# Designing a minibinder against a bacterial D-mannose binding lectin

The binder covers a patch of a bacterial D-mannose binding lectin where strands meet loops, a surface that mixes aromatic and aliphatic side chains with polar groups and exposed backbone.

Target sequence: MANTLSPNQYLVPTGTPGLNQLISSDGRFTFVLQNDGNLVLYRTGFISPSGALWASGTNGKPVQMAVMQNDGNFVIYDRNHSPLWASNTSGRPRSYLVLQNDGNVVIYQPNVPIWATNTAGRSI

Starting binder, 82 residues: DENYELIIEQDLSEREKELIRRAAEKYVREAPEEIRKRIKRARFLGSQESGGVMHFLFSIKLKDVKKDIPVLVTLDREELKV

Structure prediction before any mutation:
Amino acid sequence: MANTLSPNQYLVPTGTPGLNQLISSDGRFTFVLQNDGNLVLYRTGFISPSGALWASGTNGKPVQMAVMQNDGNFVIYDRNHSPLWASNTSGRPRSYLVLQNDGNVVIYQPNVPIWATNTAGRSI
Amino acid sequence: DENYELIIEQDLSEREKELIRRAAEKYVREAPEEIRKRIKRARFLGSQESGGVMHFLFSIKLKDVKKDIPVLVTLDREELKV
């Protein structure tokens, strides 16, 4: 049960073998790239058009993947490698995406330093 | 002249590297001619195996394009054989 996309991990549409969805660790939320091309957050067990909590709006497009890029941008690409939707969060390397137990889907950037001695590169 | 550099930074088996090379070659073979001529580098980013297929994610550098392009290549059961 995966709830996270690490850098360079991706979802593929439900009609394609592979990782199609994330499920929150408590099992209550599903974040799925559908075969129709839409990326949708549902409450698990209420997977229907009326049960969608959020959607990318890419239904009907020839979606190939949704990728959590190492540059911090989360992007849905078509089969021609053109972006169809993006979180627009580039410039934040090593960011990762989490489907949380509160039902939120969040991109975090780890390892942001908040204090240092500034002693890197000091010889013995 | 369609010379490009395939970069595999991960410490992988020869079998895994062969499959990655196949995937990169499939992308190049299937690309439109104007794109194929411009491919400078393919960096392997990772793979995913499921249901008898493998997906390979590459970062592709094209001539005169500043940002690399992520490309997903899928090898089916027949393409994964030997």

The target's strands contribute N8, Q9, Y10, Q64, M65, V67 and Y77, and its loops contribute V12, T16, P17, G18, L19 and H81. The binder faces them with its second, third and fourth strands.

All structures and outcomes here come from computational prediction, and real binding may differ. Each variant is built on the incumbent, the best design so far, and compared with it. Swaps always refer to binder residues.

## L45A

Binder L45, on the second strand, rests against target N8. With alanine here, the variant ranks lower. No reliable pose emerges, but cutting the side chain back to a methyl group probably removes useful packing.

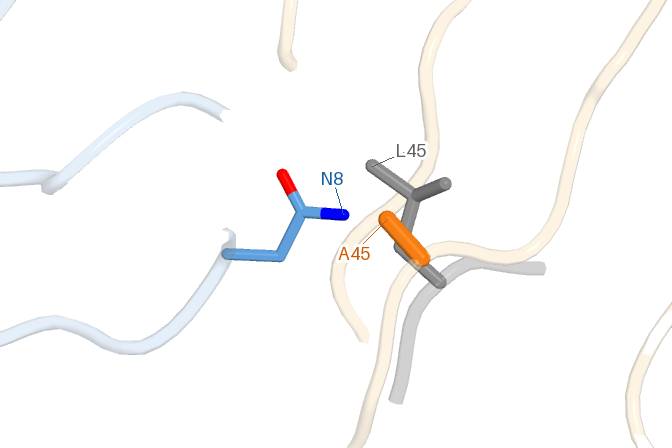
L45A near target N8, with the old side chain gray, the new one orange and target residues blue. Only one of the repeated predictions is pictured each time, with dashes for its possible hydrogen bonds; the text follows the consensus of the predictions, so the two can differ.

## P70M

On the fourth strand, binder P70 lies against target Y77. Methionine leaves the ranking about level, and proline stays. The new side chain also touches Y77, suggesting that it can stand in for the ring, although binder Q48 loses its hydrogen bond to the target's L19 backbone.

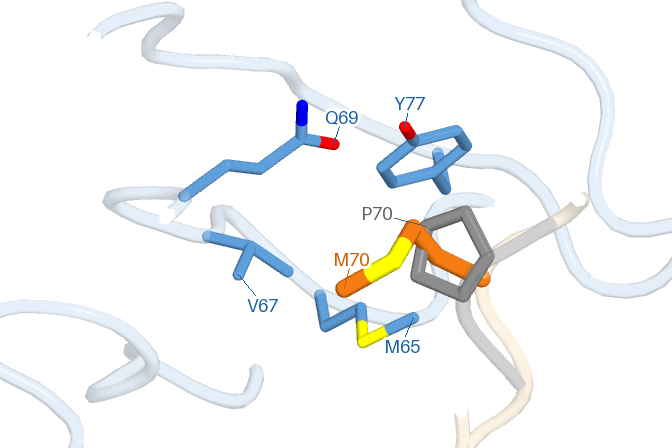
P70M with target M65, V67, Q69 and Y77.

## P70A

The same proline beside target Y77 now becomes alanine. The calculation disfavors this swap and cannot place the binder with confidence. Since methionine is tolerated, the likely requirement is more nonpolar surface than alanine offers.

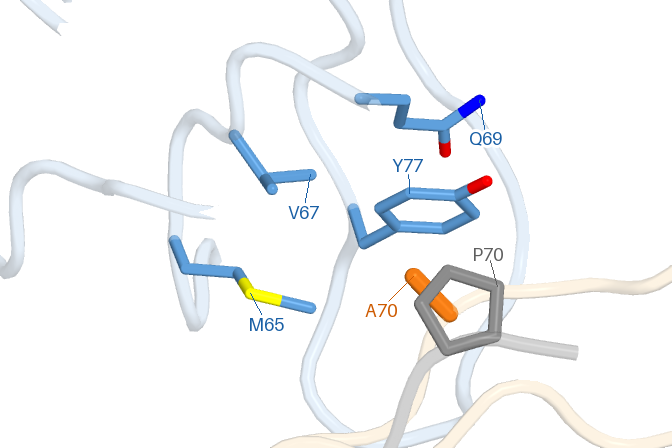
P70A with target M65, V67, Q69 and Y77.

## S50E

Binder S50, on the second strand, touches target P17 and G18 and hydrogen bonds to the G18 backbone. With glutamate, the modelled interface deteriorates. The pose is uncertain, but a longer, charged side chain may fit poorly where serine sits close against the loop.

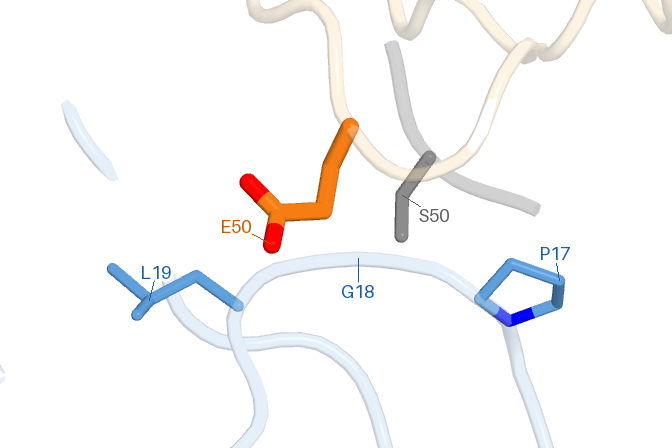
S50E with target P17, G18 and L19.

## L45A, G51V, H55Q and L72Q

Binder L45 contacts target N8, and the loop residue G51 only grazes target P17. On the third strand, binder H55 lies against target Y10, bonds to it through the backbone, and hydrogen bonds to the target's P17 backbone. On the fourth, binder L72 packs against target Y10, Q64 and M65, with a backbone hydrogen bond to Q64.

Swapping all four gives a variant that ranks far lower and has no dependable pose. L45A is unfavorable alone, but this variant cannot show what each of the others costs.

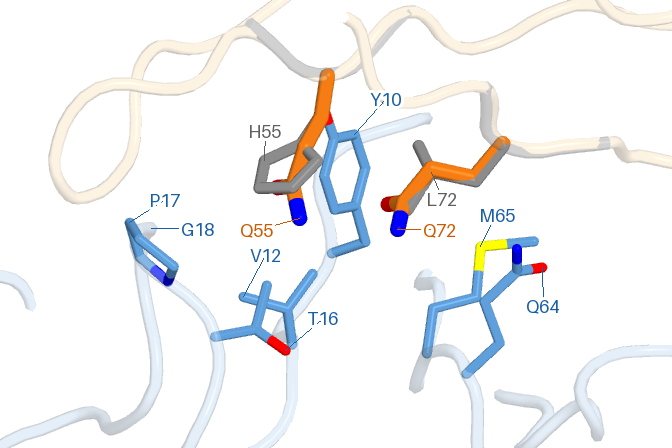
L72Q and H55Q, laid onto the earlier design's pose, with target Y10, V12, T16, P17, G18, Q64 and M65.

## A24V

Binder A24, in the first helix, has no consistent contact with the target. Valine makes little difference to the ranking and is not kept. It too stays clear of the lectin.

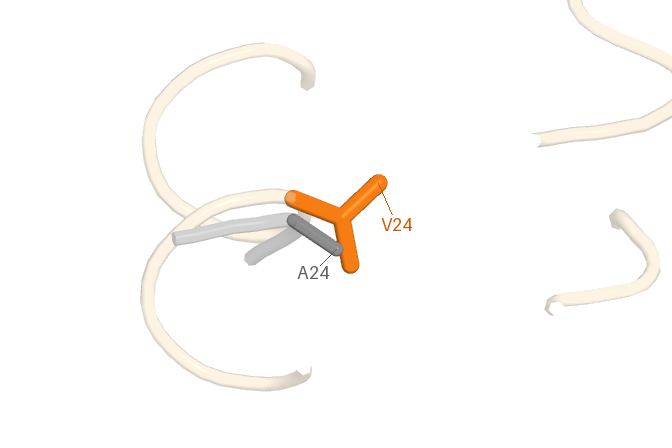
A24V, with no target residue close enough to draw.

## L72Q

This swap alone changes the binder leucine that meets target Y10, Q64 and M65. The modelled interface deteriorates sharply, leaving no trustworthy pose. A polar amide is probably a poor partner for the tyrosine ring and methionine, and this swap could account for much of the loss in the four-swap variant.

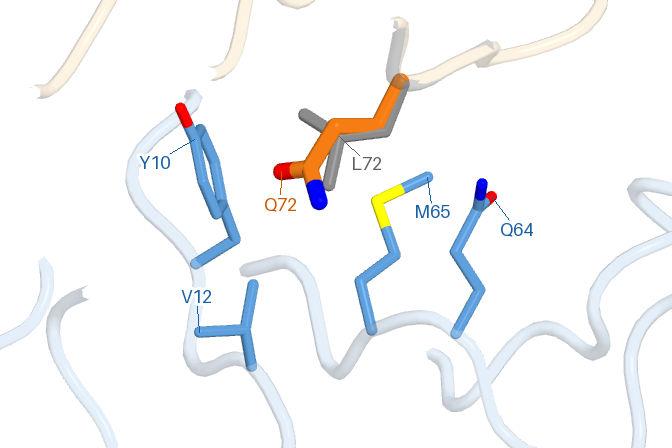
L72Q, laid onto the earlier design's pose, with target Y10, V12, Q64 and M65.

## H55S

Binder H55, which lies against target Y10 and hydrogen bonds to the target's P17 backbone, becomes serine. The variant ranks far higher and becomes the incumbent.

Serine keeps the backbone bond to Y10 and adds a further hydrogen bond to it, while giving up histidine's packing and its bond to P17. Binder L57 also loses touch with target N8, and binder L72 loses its backbone bond to target Q64. A small hydroxyl side chain may let the strand settle more comfortably beside Y10, so fit can matter more than the number of contacts.

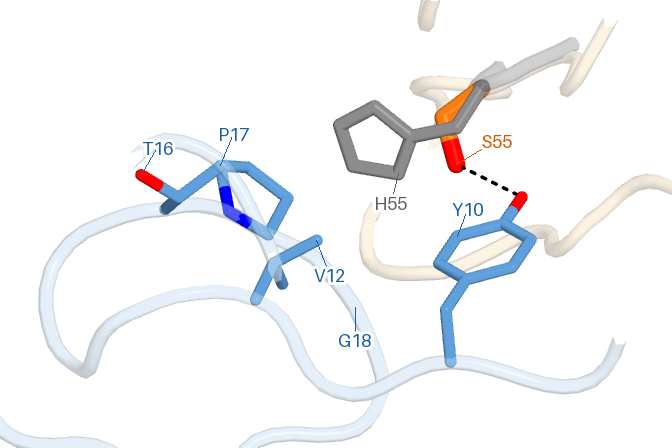
H55S with target Y10, V12, T16, P17 and G18.

## S55T, L57M, I69M and L72Y

In the binder, S55 hydrogen bonds to target Y10, L57 packs against target Y10 and M65, I69 touches target H81, and L72 meets target Y10, Q64 and M65. The combined swaps are strongly disfavored by the calculation, and the binder's placement becomes unreliable. Crowding around Y10 is plausible, since threonine and tyrosine both add bulk there, but no single swap can be blamed.

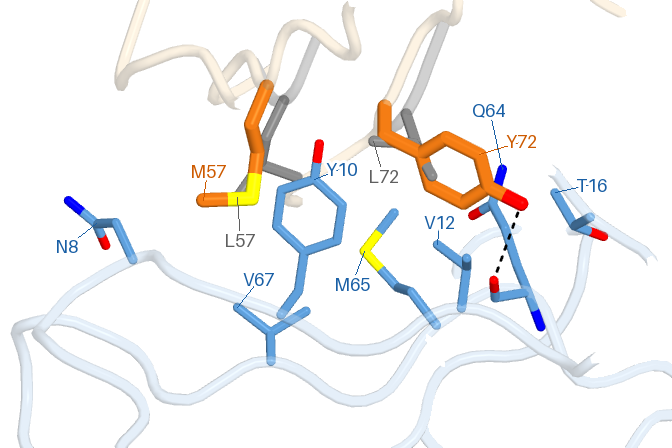
L72Y and L57M with target N8, Y10, V12, T16, Q64, M65 and V67.

## I35T

Binder I35 sits in the second helix without a lasting target contact. The threonine variant ranks about the same and is set aside. It forms no contact either, consistent with a position outside the interface.

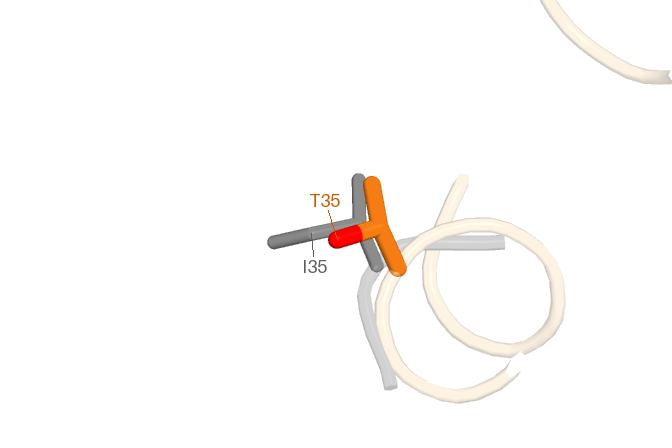
I35T, with no target residue close enough to draw.

## T74Y

Binder T74, on the fourth strand, makes no steady contact with the lectin. With tyrosine, the modelled interface improves, and the swap joins H55S in the incumbent. Y74 packs against target T16 and P17 and hydrogen bonds to the P17 backbone. Its length probably bridges a gap that threonine cannot, and aromatic rings often pack well against proline.

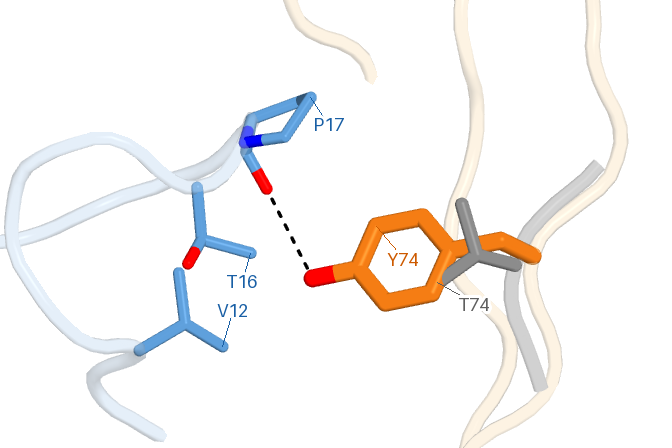
T74Y with target V12, T16 and P17.

## R77P

Binder R77 lies in a loop and does not engage the target. Proline leaves the ranking essentially unchanged and is not adopted. It makes no contact, and the loop appears to tolerate the stiffer backbone.

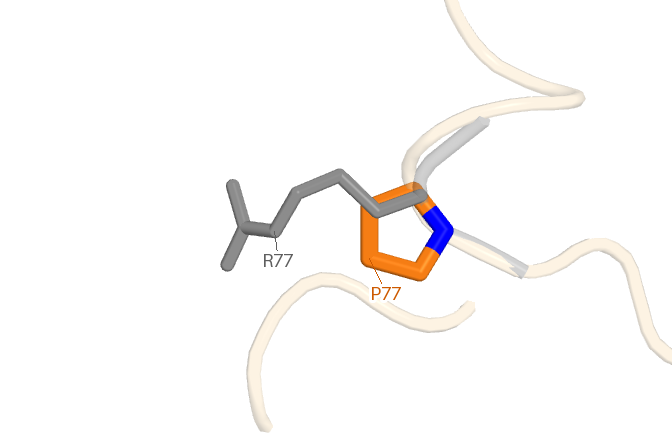
R77P, with no target residue close enough to draw.

## S55L

Leucine replaces binder S55, which hydrogen bonds to target Y10. This variant ranks far lower. L55 touches target Y10, V12, P17 and G18, but serine's hydrogen bonds disappear. Binder Q48 also loses a backbone bond to target Y10, and binder Y74 loses its bond to target P17. As with histidine, the larger side chain may hold the binder away from its preferred fit.

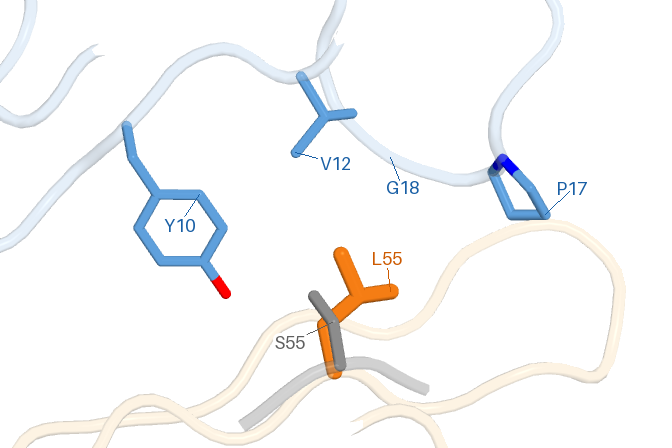
S55L with target Y10, V12, P17 and G18.

## L45S

Binder L45, against target N8, is swapped for serine. The calculation disfavors the change, even though S45 still touches N8. The contacts alone do not explain this, but the results for both serine and alanine suggest that leucine's nonpolar bulk is useful, either at the interface or within the binder's sheet.

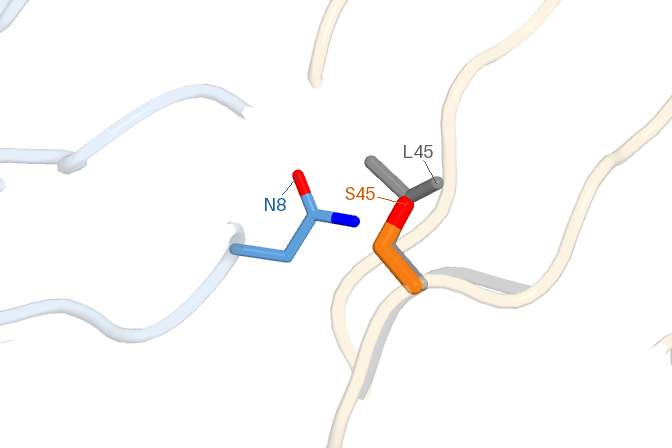
L45S with target N8.

## I69V

On the fourth strand, binder I69 leans on target H81. Valine ranks roughly level, so isoleucine remains. V69 preserves the contact, suggesting that isoleucine's extra carbon is dispensable.

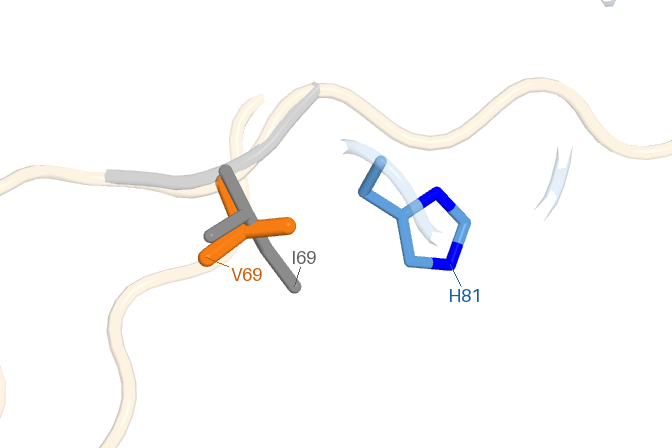
I69V with target H81.

## I35T, G46S, I60V and V65A

Binder G46, on the second strand, only brushes target Y10. Binder I35 in the second helix, I60 on the third strand and V65 in a loop have no persistent target contacts. The calculation favors this variant, and all four swaps enter the incumbent.

Only S46 gains contacts, packing against target N8 and hydrogen bonding to its backbone. That makes G46S a plausible contributor, especially as I35T was neutral earlier. It is never tested alone, however, and the other swaps could act through the binder's fold.

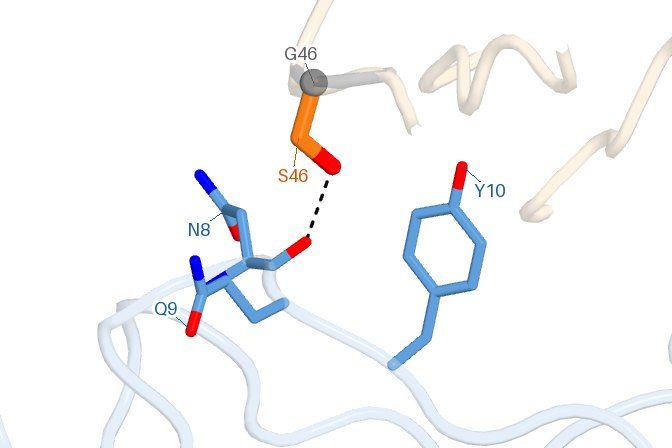
G46S with target N8, Q9 and Y10.

## L72F

Phenylalanine replaces binder L72 amid target Y10, Q64 and M65. The modelled interface deteriorates markedly. F72 keeps those partners and reaches target V12, but binder L57 shifts from target M65 to V67, and binder Y74 loses both its packing against target T16 and its bond to the target's P17 backbone. The ring seems to disturb its neighbors. Taken with L72Q, this suggests that shape matters here as well as hydrophobicity.

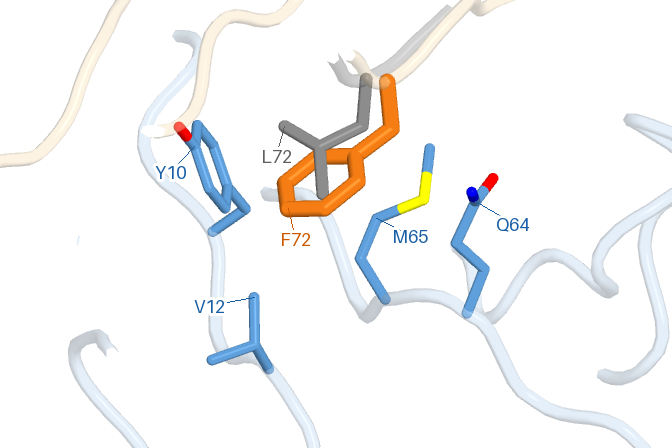
L72F with target Y10, V12, Q64 and M65.

## The resulting design

The best design overall carries I35T, G46S, H55S, I60V, V65A and T74Y. It ranks far higher than the start, and its interface is predicted with confidence.

Final binder: DENYELIIEQDLSEREKELIRRAAEKYVREAPEETRKRIKRARFLSSQESGGVMSFLFSVKLKDAKKDIPVLVYLDREELKV

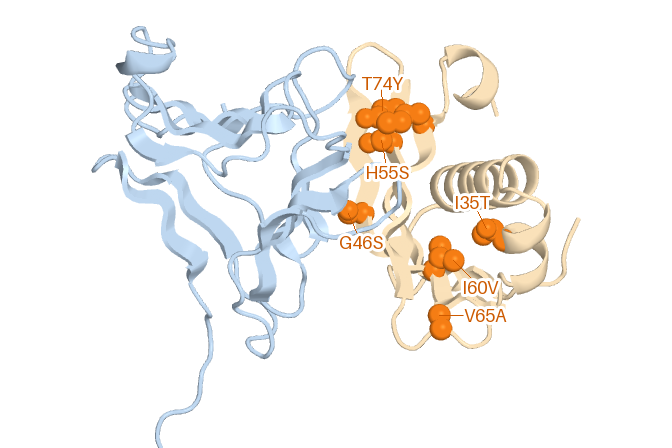
The final complex, with the target pale blue, the binder pale orange and side chains that differ from the start as orange spheres.

## What this target wants from a binder

The predictions favor an interface centered on target Y10. Binder Q48 and S55 hydrogen bond to it, while binder L57 and L72 pack against it and target M65. Position 55 does best with small, polar serine, well ahead of histidine or leucine. Position 72 favors leucine, with both polar glutamine and bulky phenylalanine predicted to be costly.

Along the target's T16 to L19 loop, the calculation favors a far-reaching tyrosine at binder position 74 and serine over glutamate at 50, with binder V53 also covering target P17. Beside target N8, it prefers leucine to smaller residues at binder position 45, and serine at 46 belongs to a favored combination.

Toward target Y77 and H81, moderate nonpolar side chains suit the model: proline or methionine at binder position 70, and isoleucine or valine at 69, alongside binder V71. Overall, the predictions favor reaching unused surface and exposed backbone, while avoiding crowding around Y10 and the loss of nonpolar bulk at binder positions 45 and 70.